User: The target is an N-6 DNA methylase from Nocardioides: MADERERTEALATAYEDRLVAELPDERRTRGAFYTPPGLVDWILDRALTRGASRVLDPACGTGHFLVAAARRLGDVRAVHGSDLDPEAVRIARLRLQAEDPTVPAEEIAARVRVADGLTAWEGERFDAVVGNPPFLGQLKRRTAGQRGGL

The starting antibody Fv, numbered sequentially along each chain, is: VH: QVQLVQSGAEVKKPGASVKVSCKASGYDIDDDPLNWVRQATGQGLEWMGGMLPPVDLEGYAQKFQGRVTMTTNTAISTAYMELSSLRSEDTAVYYCVRLRIGIVTEKFVEELGPWGQGTLVTVSS VL: QSVLTQPPSASGTPGQRVTISCSGSSSNIGRYGVSWYQQLPGTAPKLLIYSTIFRPSGVPDRFSGSKSGTSASLAIGGLQSEDEADYYCAASDIGSDEGAVFGGGTRLTVL

Predicted complex (target, then binder):
């Protein structure tokens, strides 16, 4: 259980490291540089209120916002997401499965889709839409040195 | 009641540096991202960079990368932007501006304001 | 030059309705909300519209915003002499390293 969370988070890190190492433009186009963990918490503190039961990240990447929101709500069924990159979605689904192994994989797959977030959720209503705000999301974490070898 | 007050006008020679201050009142300067935008005389607005110190985030527009540094001193509610290796084309009014992040109808909104009054930096030989 | 394109000037007479356009792309206006700023001579910009259609408190309802596809518009109804100013659109852009991209500005003259 704790090992599976750690393993699936390592998949997300490896995915992000690979995209950063490949191309800056590719990273931008595919949402390759996903939000730093501290920013996720900062945003969710502002975005989520007590009883939210249907939460969307329409550009979820490897699921940083989805996982954090599911933990705060205590319910992996409460979160929904989409991304155009099938590998990002696969990792997001695995991370949510690790949060609650009792939820059938098909319920997670129904909630986390390979799709264009602009159209995938038409006609559906959500209590909150979360994710990296586009202006704030252009900021990068300052670190001593840099992220090293990526 | 929220206010950003900037340091006064400066005259610099090419190759020098300038450090503009921006003092916040009416809110905690760490609560929202702070940004710097400049405007050359008779020209448009140009984003330079921004920061969110509590989560150690910063970003700079590509044309300023390597020449600009943004810092804060939370104890005195003051932000700073330092631009080095000044050129004549850096002559502009420099604004600090708050990026307010809010939730309206379940969606994030991002809005710039309030703006500081601006600081004229003149770079001439 | 500017990622977002605005006409450099616009004009109208008191009481008329004027629109100012802002053209972008699928990486900015087609994806994100648009904001509009008014800048009176010698002053800092002031927010008029955020998230394409919303007015902050204190902005008259004769200012309105809209967008269609990759283009946005600011409409100013009941034009007044104090509306003479520069107007800028802005949006985020997924394809750039910048926090915001601005239009080049439109100088509105009230005749």
């Amino acid at each position: 259980m704790a090992d599976e969370r750690e393993r699936t988070e390592a998949l997300a890190t490896a995915y992000e490291d690979r995209l950063v190492a490949e191309l800056p433009d590719e990273r931008r186009t595919r949402g390759a540089f996903y939000t730093p963990p501290g920013l996720v918490d900062w945003i969710l503190d502002r975005a989520l209120t007590r009883g939210a039961s249907r939460v969307l990240d329409p550009a979820c990447g490897t699921g940083h916002f989805l996982v954090a929101a599911a933990r705060r709500l205590g319910d992996v069924r409460a979160v929904h997401g989409s991304d155009l990159d099938p590998e990002a979605v696969r990792i997001a689904r695995l991370r949510l499965q690790a949060e609650d192994p009792t939820v059938p994989a098909e319920e997670i797959a129904a909630r986390v889709r390979v799709a264009d977030g602009l159209t995938a959720w038409e006609g559906e209503r959500f209590d909150a839409v979360v994710g990296n705000p586009p202006f704030l999301g252009q900021l990068k974490r300052r670190t001593a040195g840099q992220r090293g070898g990526l | 009641q929220v206010q950003l007050v900037q340091s006064g006008a400066e005259v610099k020679k090419p190759g020098a540096s300038v450090k503009v201050s921006c003092k916040a009142s009416g809110y905690d300067i760490d609560d929202d991202p702070l940004n710097w935008v400049r405007q050359a005389t008779g020209q448009g607005l140009e984003w330079m960079g921004g920061m969110l110190p509590p989560v150690d985030l910063e970003g700079y527009a590509q044309k300023f990368q390597g020449r600009v540094t943004m810092t804060t001193n939370t104890a005195i509610s003051t932000a700073y932007m330092e631009l080095s290796s000044l050129r004549s084309e850096d002559t502009a009014v420099y604004y600090c501006v708050r990026l307010r992040i809010g939730i309206v109808t379940e969606k994030f909104v991002e809005e710039l304001g309030p703006w500081g009054q601006g600081t004229l930096v003149t770079v001439s030989s | 030059q500017s990622v977002l394109t605005q006409p450099p000037s616009a004009s109208g007479t008191p009481g008329q309705r004027v629109t100012i356009s802002c053209s972008g792309s699928s990486s900015n206006i087609g994806r994100y909300g648009v904001s509009w700023y008014q800048q009176l001579p010698g002053t800092a910009p002031k927010l008029l519209i955020y998230s394409t259609i919303f007015r902050p408190s204190g902005v008259p309802d004769r200012f309105s915003g809209s967008k269609s596809g990759t283009s946005a518009s600011l409409a100013i109804g009941g034009l007044q002499s104090e509306d003479e100013a520069d107007y800028y659109c802005a949006a985020s852009d997924i394809g750039s390293d910048e926090g915001a991209v601005f239009g080049g500005g439109t100088r509105l003259t009230v005749l």

Reply: All the structures and outcomes here are computed predictions, and none has been checked by experiment.

User: What happens with heavy-chain D56→W and E110→V together?

Reply: D56 rests against target R142, their backbones hydrogen-bonded. E110 lies against target P133, P134 and F135 and hydrogen-bonds to the backbone of F135 and L136. The mutant is a far poorer predicted binder than the start, with no reliable binding pose. Valine cannot make those side-chain hydrogen bonds, a plausible cause, although the bulky tryptophan may also contribute.

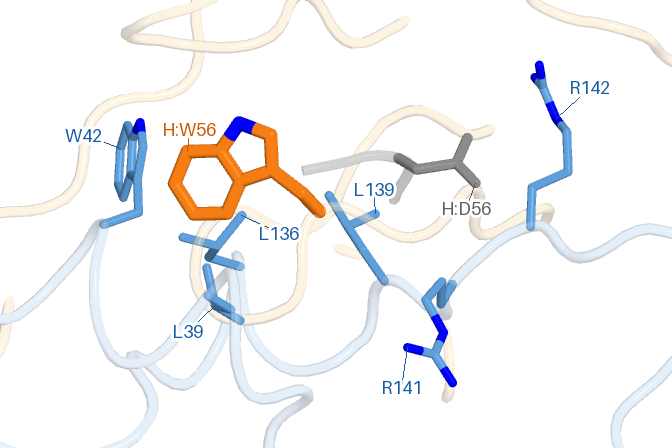
Heavy-chain D56→W, overlaid on the earlier pose, with the old side chain gray, the new one orange and target residues, including R141 and R142, blue. Only one of the repeated predictions is pictured each time, with dashes for its possible hydrogen bonds; the discussion ignores those that don't recur across predictions.

User: And heavy-chain L52→W with L112→M?

Reply: L52 sits against target W42, and L112 against target F135. This pair comes out behind the start in the prediction. Its placement is too uncertain to read new contacts, but either replacement may fit less well beside its aromatic partner.

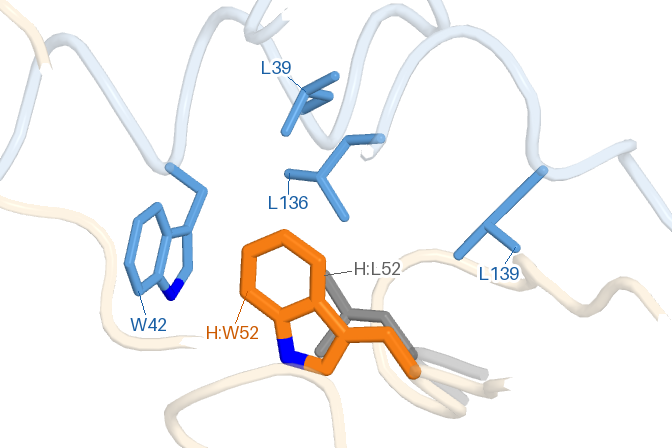
Heavy-chain L52→W beside target L39, W42, L136 and L139.

User: What about heavy-chain E106→N and E110→D, both in CDR-H3?

Reply: E106 touches target D127 and pairs backbones with V129, while E110 holds the backbone of target F135 and L136. Predicted affinity rises, making this the best design so far. The pose shifts, with N106 meeting target L56 and F126 and hydrogen-bonding to the backbone of W121 and E124. D110 keeps both hydrogen bonds. Shorter polar side chains may let the loop settle better, though neither mutation can be credited alone.

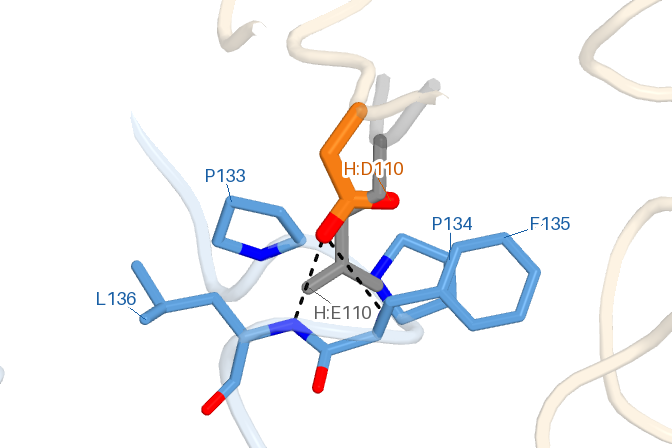
Heavy-chain E110→D by target P133 through L136, with the earlier binder overlaid on the new pose.

User: From there, how do heavy-chain F108→N and light-chain D97→Y fare?

Reply: F108 nestles against target I43, A47 and P133, whereas D97 has no consistent partner. The combination is predicted to be damaging, and no dependable pose emerges. A polar asparagine probably suits that nonpolar patch poorly, but the tyrosine's effect cannot be separated out.

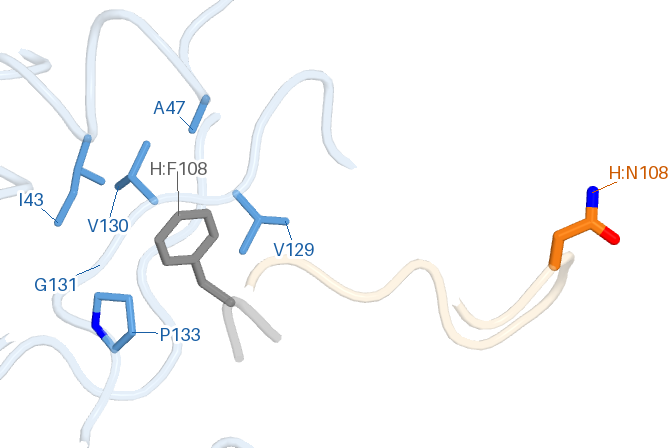
Heavy-chain F108→N, overlaid on the earlier pose, near target I43, A47 and P133.

User: What do heavy-chain E111→F and light-chain G95→N do?

Reply: E111 makes no lasting contact, and G95 only grazes target R27. The mutant comes out ahead in the prediction, so both mutations are carried forward. F111 brushes target F135, and N95 forms a backbone hydrogen bond with R27. Heavy-chain W47 and L57 also pick up target L139, though a salt bridge to target R46 goes. The gain could reflect better nonpolar packing, the new hydrogen bond or both.

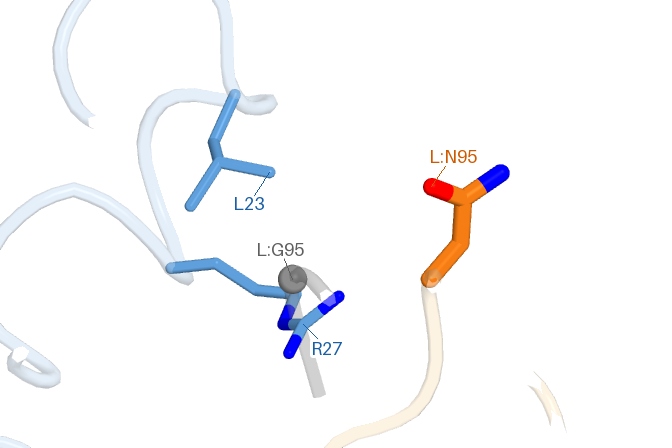
Light-chain G95→N near target L23 and R27.

User: What about heavy-chain F111→L alone?

Reply: F111 has just that light touch on target F135. With leucine, predicted affinity falls. L111 has no stable target contact, and nearby heavy-chain L99, F108 and D110 lose target L136, I43 and P134, respectively. The aromatic ring may therefore support the shape of CDR-H3 more than its small direct contact suggests.

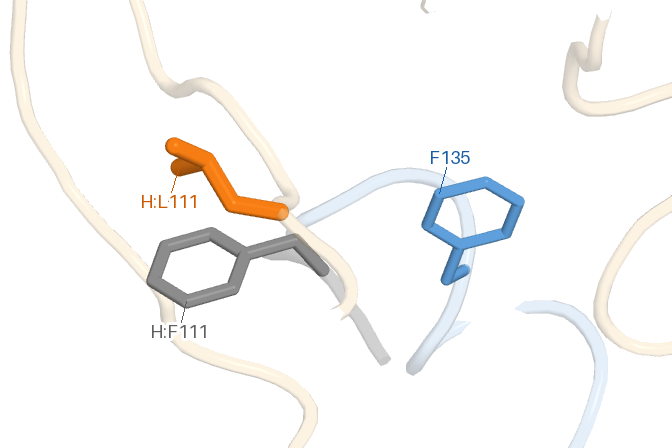
Heavy-chain F111→L beside target F135.

User: And the same heavy-chain F111→L combined with N106→P?

Reply: In the best design so far, N106 lies against target L56 and F126, and F111 skims target F135. This mutant comes out far behind in the prediction. P106 makes only glancing contacts, including target L56 and V129, and L111 again has no partner. The drop exceeds that of F111→L alone, suggesting that proline adds harm, perhaps by constraining the loop and removing hydrogen-bond donors.

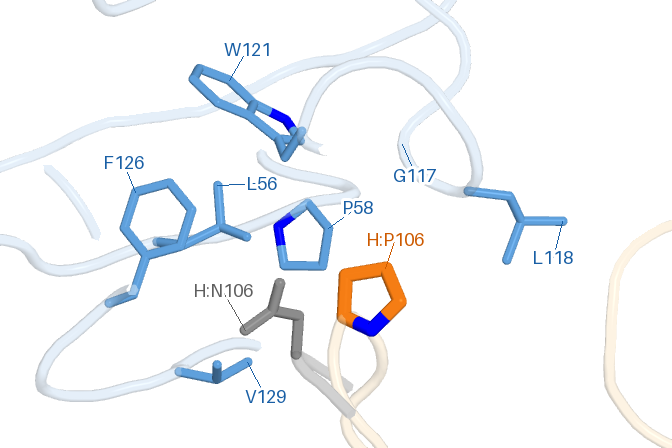
Heavy-chain N106→P among target L56, P58, F126 and V129.

User: How about heavy-chain L99→I with light-chain Y32→I?

Reply: L99 contacts target F135 and L136, and Y32 leans on target P134. The result is a poorer predicted binder. I99 keeps both partners, but I32 hardly reaches P134. Aromatic rings stack well against proline, so losing the tyrosine is a reasonable explanation, although the changed branching at heavy-chain 99 could matter too.

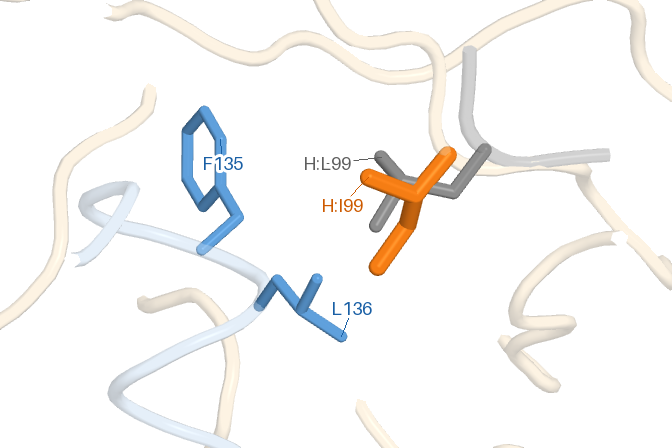
Heavy-chain L99→I next to target F135 and L136.

User: What does heavy-chain F108→W do?

Reply: F108 now touches target I43, A47, V130, G131 and P133. Tryptophan is predicted to be damaging. It occupies much the same patch and adds a hydrogen bond to the G131 backbone, but heavy-chain W47, L99 and D110 lose target L139, L136 and P133, respectively. The larger ring seems to fit at the expense of packing elsewhere.

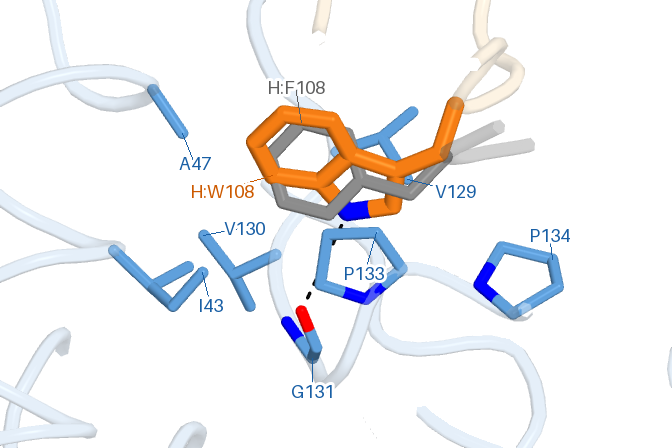
Heavy-chain F108→W among target I43, A47, G131 and P133.

User: And heavy-chain F108→L?

Reply: This replaces the same ring, between target I43, A47 and P133. The mutant is a better predicted binder and becomes the best design so far. L108 contacts target R46, A47 and P133. Some contacts elsewhere lapse, but heavy-chain V55 reaches target L39, and heavy-chain Y60 and N106 gain hydrogen bonds to target R142 and F126. A medium-sized nonpolar residue probably fills the patch while letting the rest of the antibody settle.

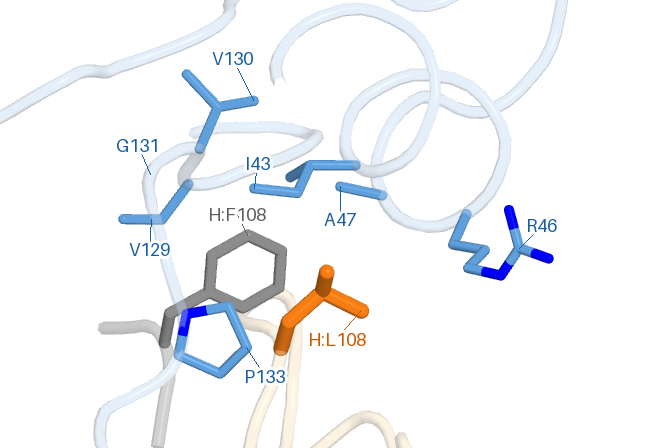
Heavy-chain F108→L among target I43, R46, A47 and P133.

User: What happens with heavy-chain P33→R in CDR-H1?

Reply: P33 rests on target W42. Predicted affinity falls sharply. R33 hydrogen-bonds to the backbone of target F135 and touches L136 and L139, but the pose moves, and heavy-chain V55, Y60 and Q65 lose contacts with target L39, R142 and Q146. A long, charged side chain in this nonpolar area likely pushes the antibody out of position.

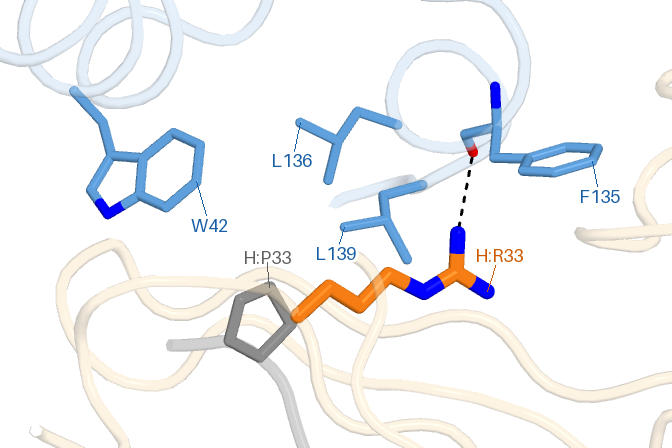
Heavy-chain P33→R near target W42, F135, L136 and L139.

User: And light-chain D93→L in CDR-L3?

Reply: D93 makes a backbone hydrogen bond with target Q138. The mutation is predicted to be highly damaging. L93 only brushes Q138, the pose shifts, and the same heavy-chain V55, Y60 and Q65 contacts disappear. Aspartate may help hold the loop in its bonding shape, which would explain why a backbone interaction depends on the side chain.

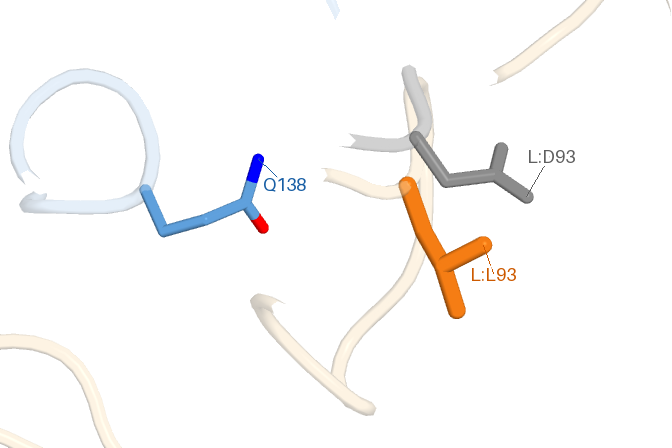
Light-chain D93→L beside target Q138, with the earlier binder overlaid on the new pose.

User: What about heavy-chain I103→F with light-chain I94→L?

Reply: I103 grazes target R46, while I94 lies against target R141 and makes a backbone hydrogen bond to it. The pair comes out behind in the prediction. F103 gains target A47, but heavy-chain L108 loses R46, and L94 keeps the hydrogen bond without the packing. Either crowding near L108 or a looser fit at R141 could be responsible.

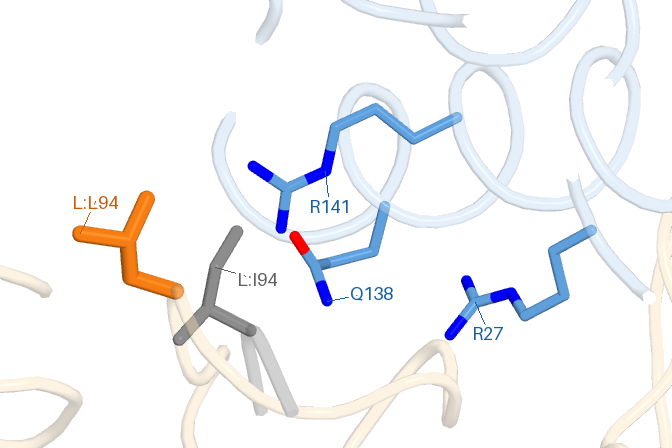
Light-chain I94→L near target R27, Q138 and R141.

User: How do heavy-chain M51→K and L52→I in CDR-H2 fare?

Reply: M51 lightly touches target L139, and L52 sits on target W42. This is a much poorer predicted binder. I52 keeps W42 and adds target L136, while K51 finds no steady partner. Heavy-chain V55 and L57 lose target L39 and L139, and heavy-chain D56 loses its salt bridge to target R147. The new charge or the altered branching may distort the loop.

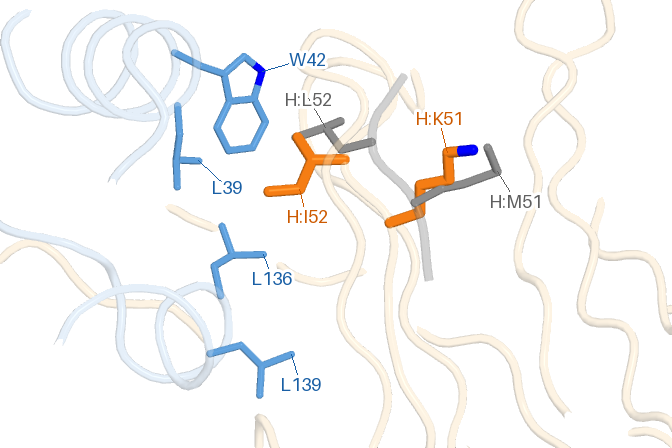
Heavy-chain M51→K and L52→I near target L39, W42, L136 and L139.

User: What do heavy-chain N106→W and V109→I do?

Reply: N106 hydrogen-bonds to the backbone of target F126 and pairs backbones with V129, while V109 just reaches target P133. Predicted affinity falls. W106 lies against F126 without either bond, and I109 only skims target P133 and P134. Bulk appears to be a poor substitute for those hydrogen bonds, though the isoleucine may share the blame.

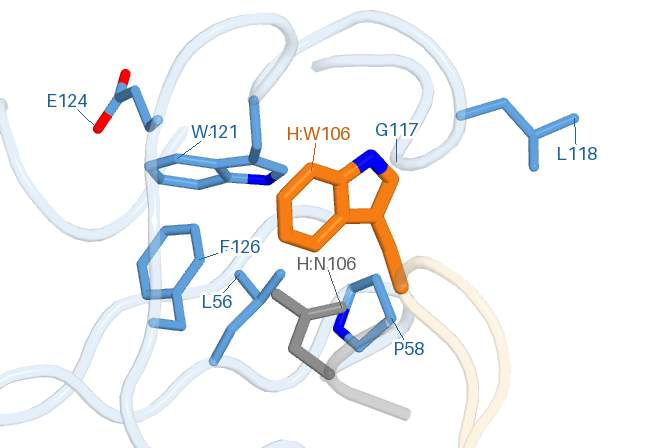
Heavy-chain N106→W near target W121, E124 and F126, with the earlier binder overlaid on the new pose.

User: And heavy-chain G50→L with L108→V?

Reply: G50 has marginal contact with target L139, and L108 touches target R46, A47 and P133. The mutant comes out far behind in the prediction. L50 now presses on L139, while heavy-chain L57 loses both that residue and target L39. V108 keeps A47 and P133 and pairs backbones with target V129, but misses R46. L50 may displace L57, valine may be too short, or both.

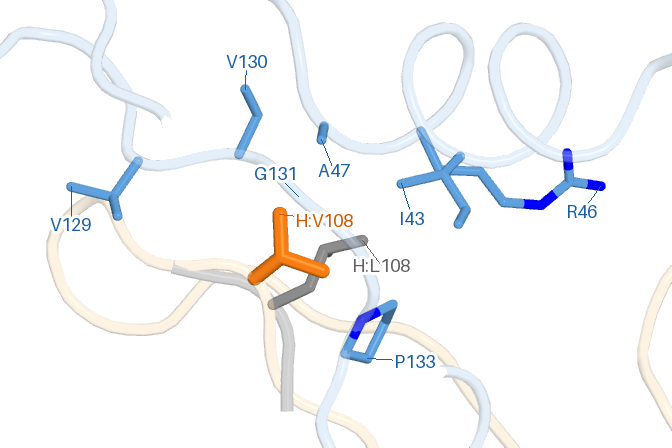
Heavy-chain L108→V among target R46, A47, V129 and P133.

User: Which design is best overall, and what does this target want?

Reply: The best carries heavy-chain E106→N, F108→L, E110→D and E111→F, plus light-chain G95→N. It is a far better predicted binder than the start, with moderate confidence in its modelled interface.

Its sequence is: VH: QVQLVQSGAEVKKPGASVKVSCKASGYDIDDDPLNWVRQATGQGLEWMGGMLPPVDLEGYAQKFQGRVTMTTNTAISTAYMELSSLRSEDTAVYYCVRLRIGIVTNKLVDFLGPWGQGTLVTVSS VL: QSVLTQPPSASGTPGQRVTISCSGSSSNIGRYGVSWYQQLPGTAPKLLIYSTIFRPSGVPDRFSGSKSGTSASLAIGGLQSEDEADYYCAASDINSDEGAVFGGGTRLTVL

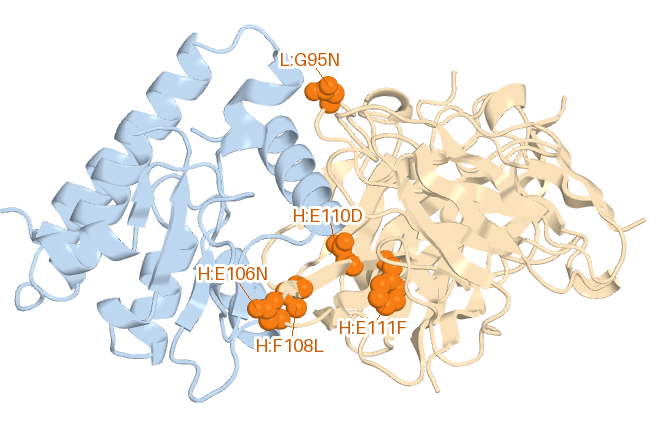
The whole final complex, with the target pale blue, the binder pale orange and side chains that differ from the start as orange spheres.

The predictions favor nonpolar packing and backbone hydrogen bonds around target P133 through L136. That means a short carboxylate at heavy-chain 110, with heavy-chain L99 and aromatic light-chain Y32 alongside. At heavy-chain 108 they prefer leucine to larger rings, at 106 a small hydrogen-bonding residue, and at 111 phenylalanine to leucine.

Around target L39, W42 and L139, they favor keeping the compact nonpolar set of heavy-chain P33, L52, V55 and L57. Light-chain D93 and I94 are worth retaining for target Q138 and R141.

They disfavor arginine at heavy-chain 33, tryptophan at heavy-chain 108 and leucine at light-chain 93. Paired mutations also argue, less directly, against bulk or charge at heavy-chain 50 to 52, proline or tryptophan at 106, asparagine or valine at 108, and valine at 110. Above all, they weigh against winning one local contact at the cost of the surrounding fit.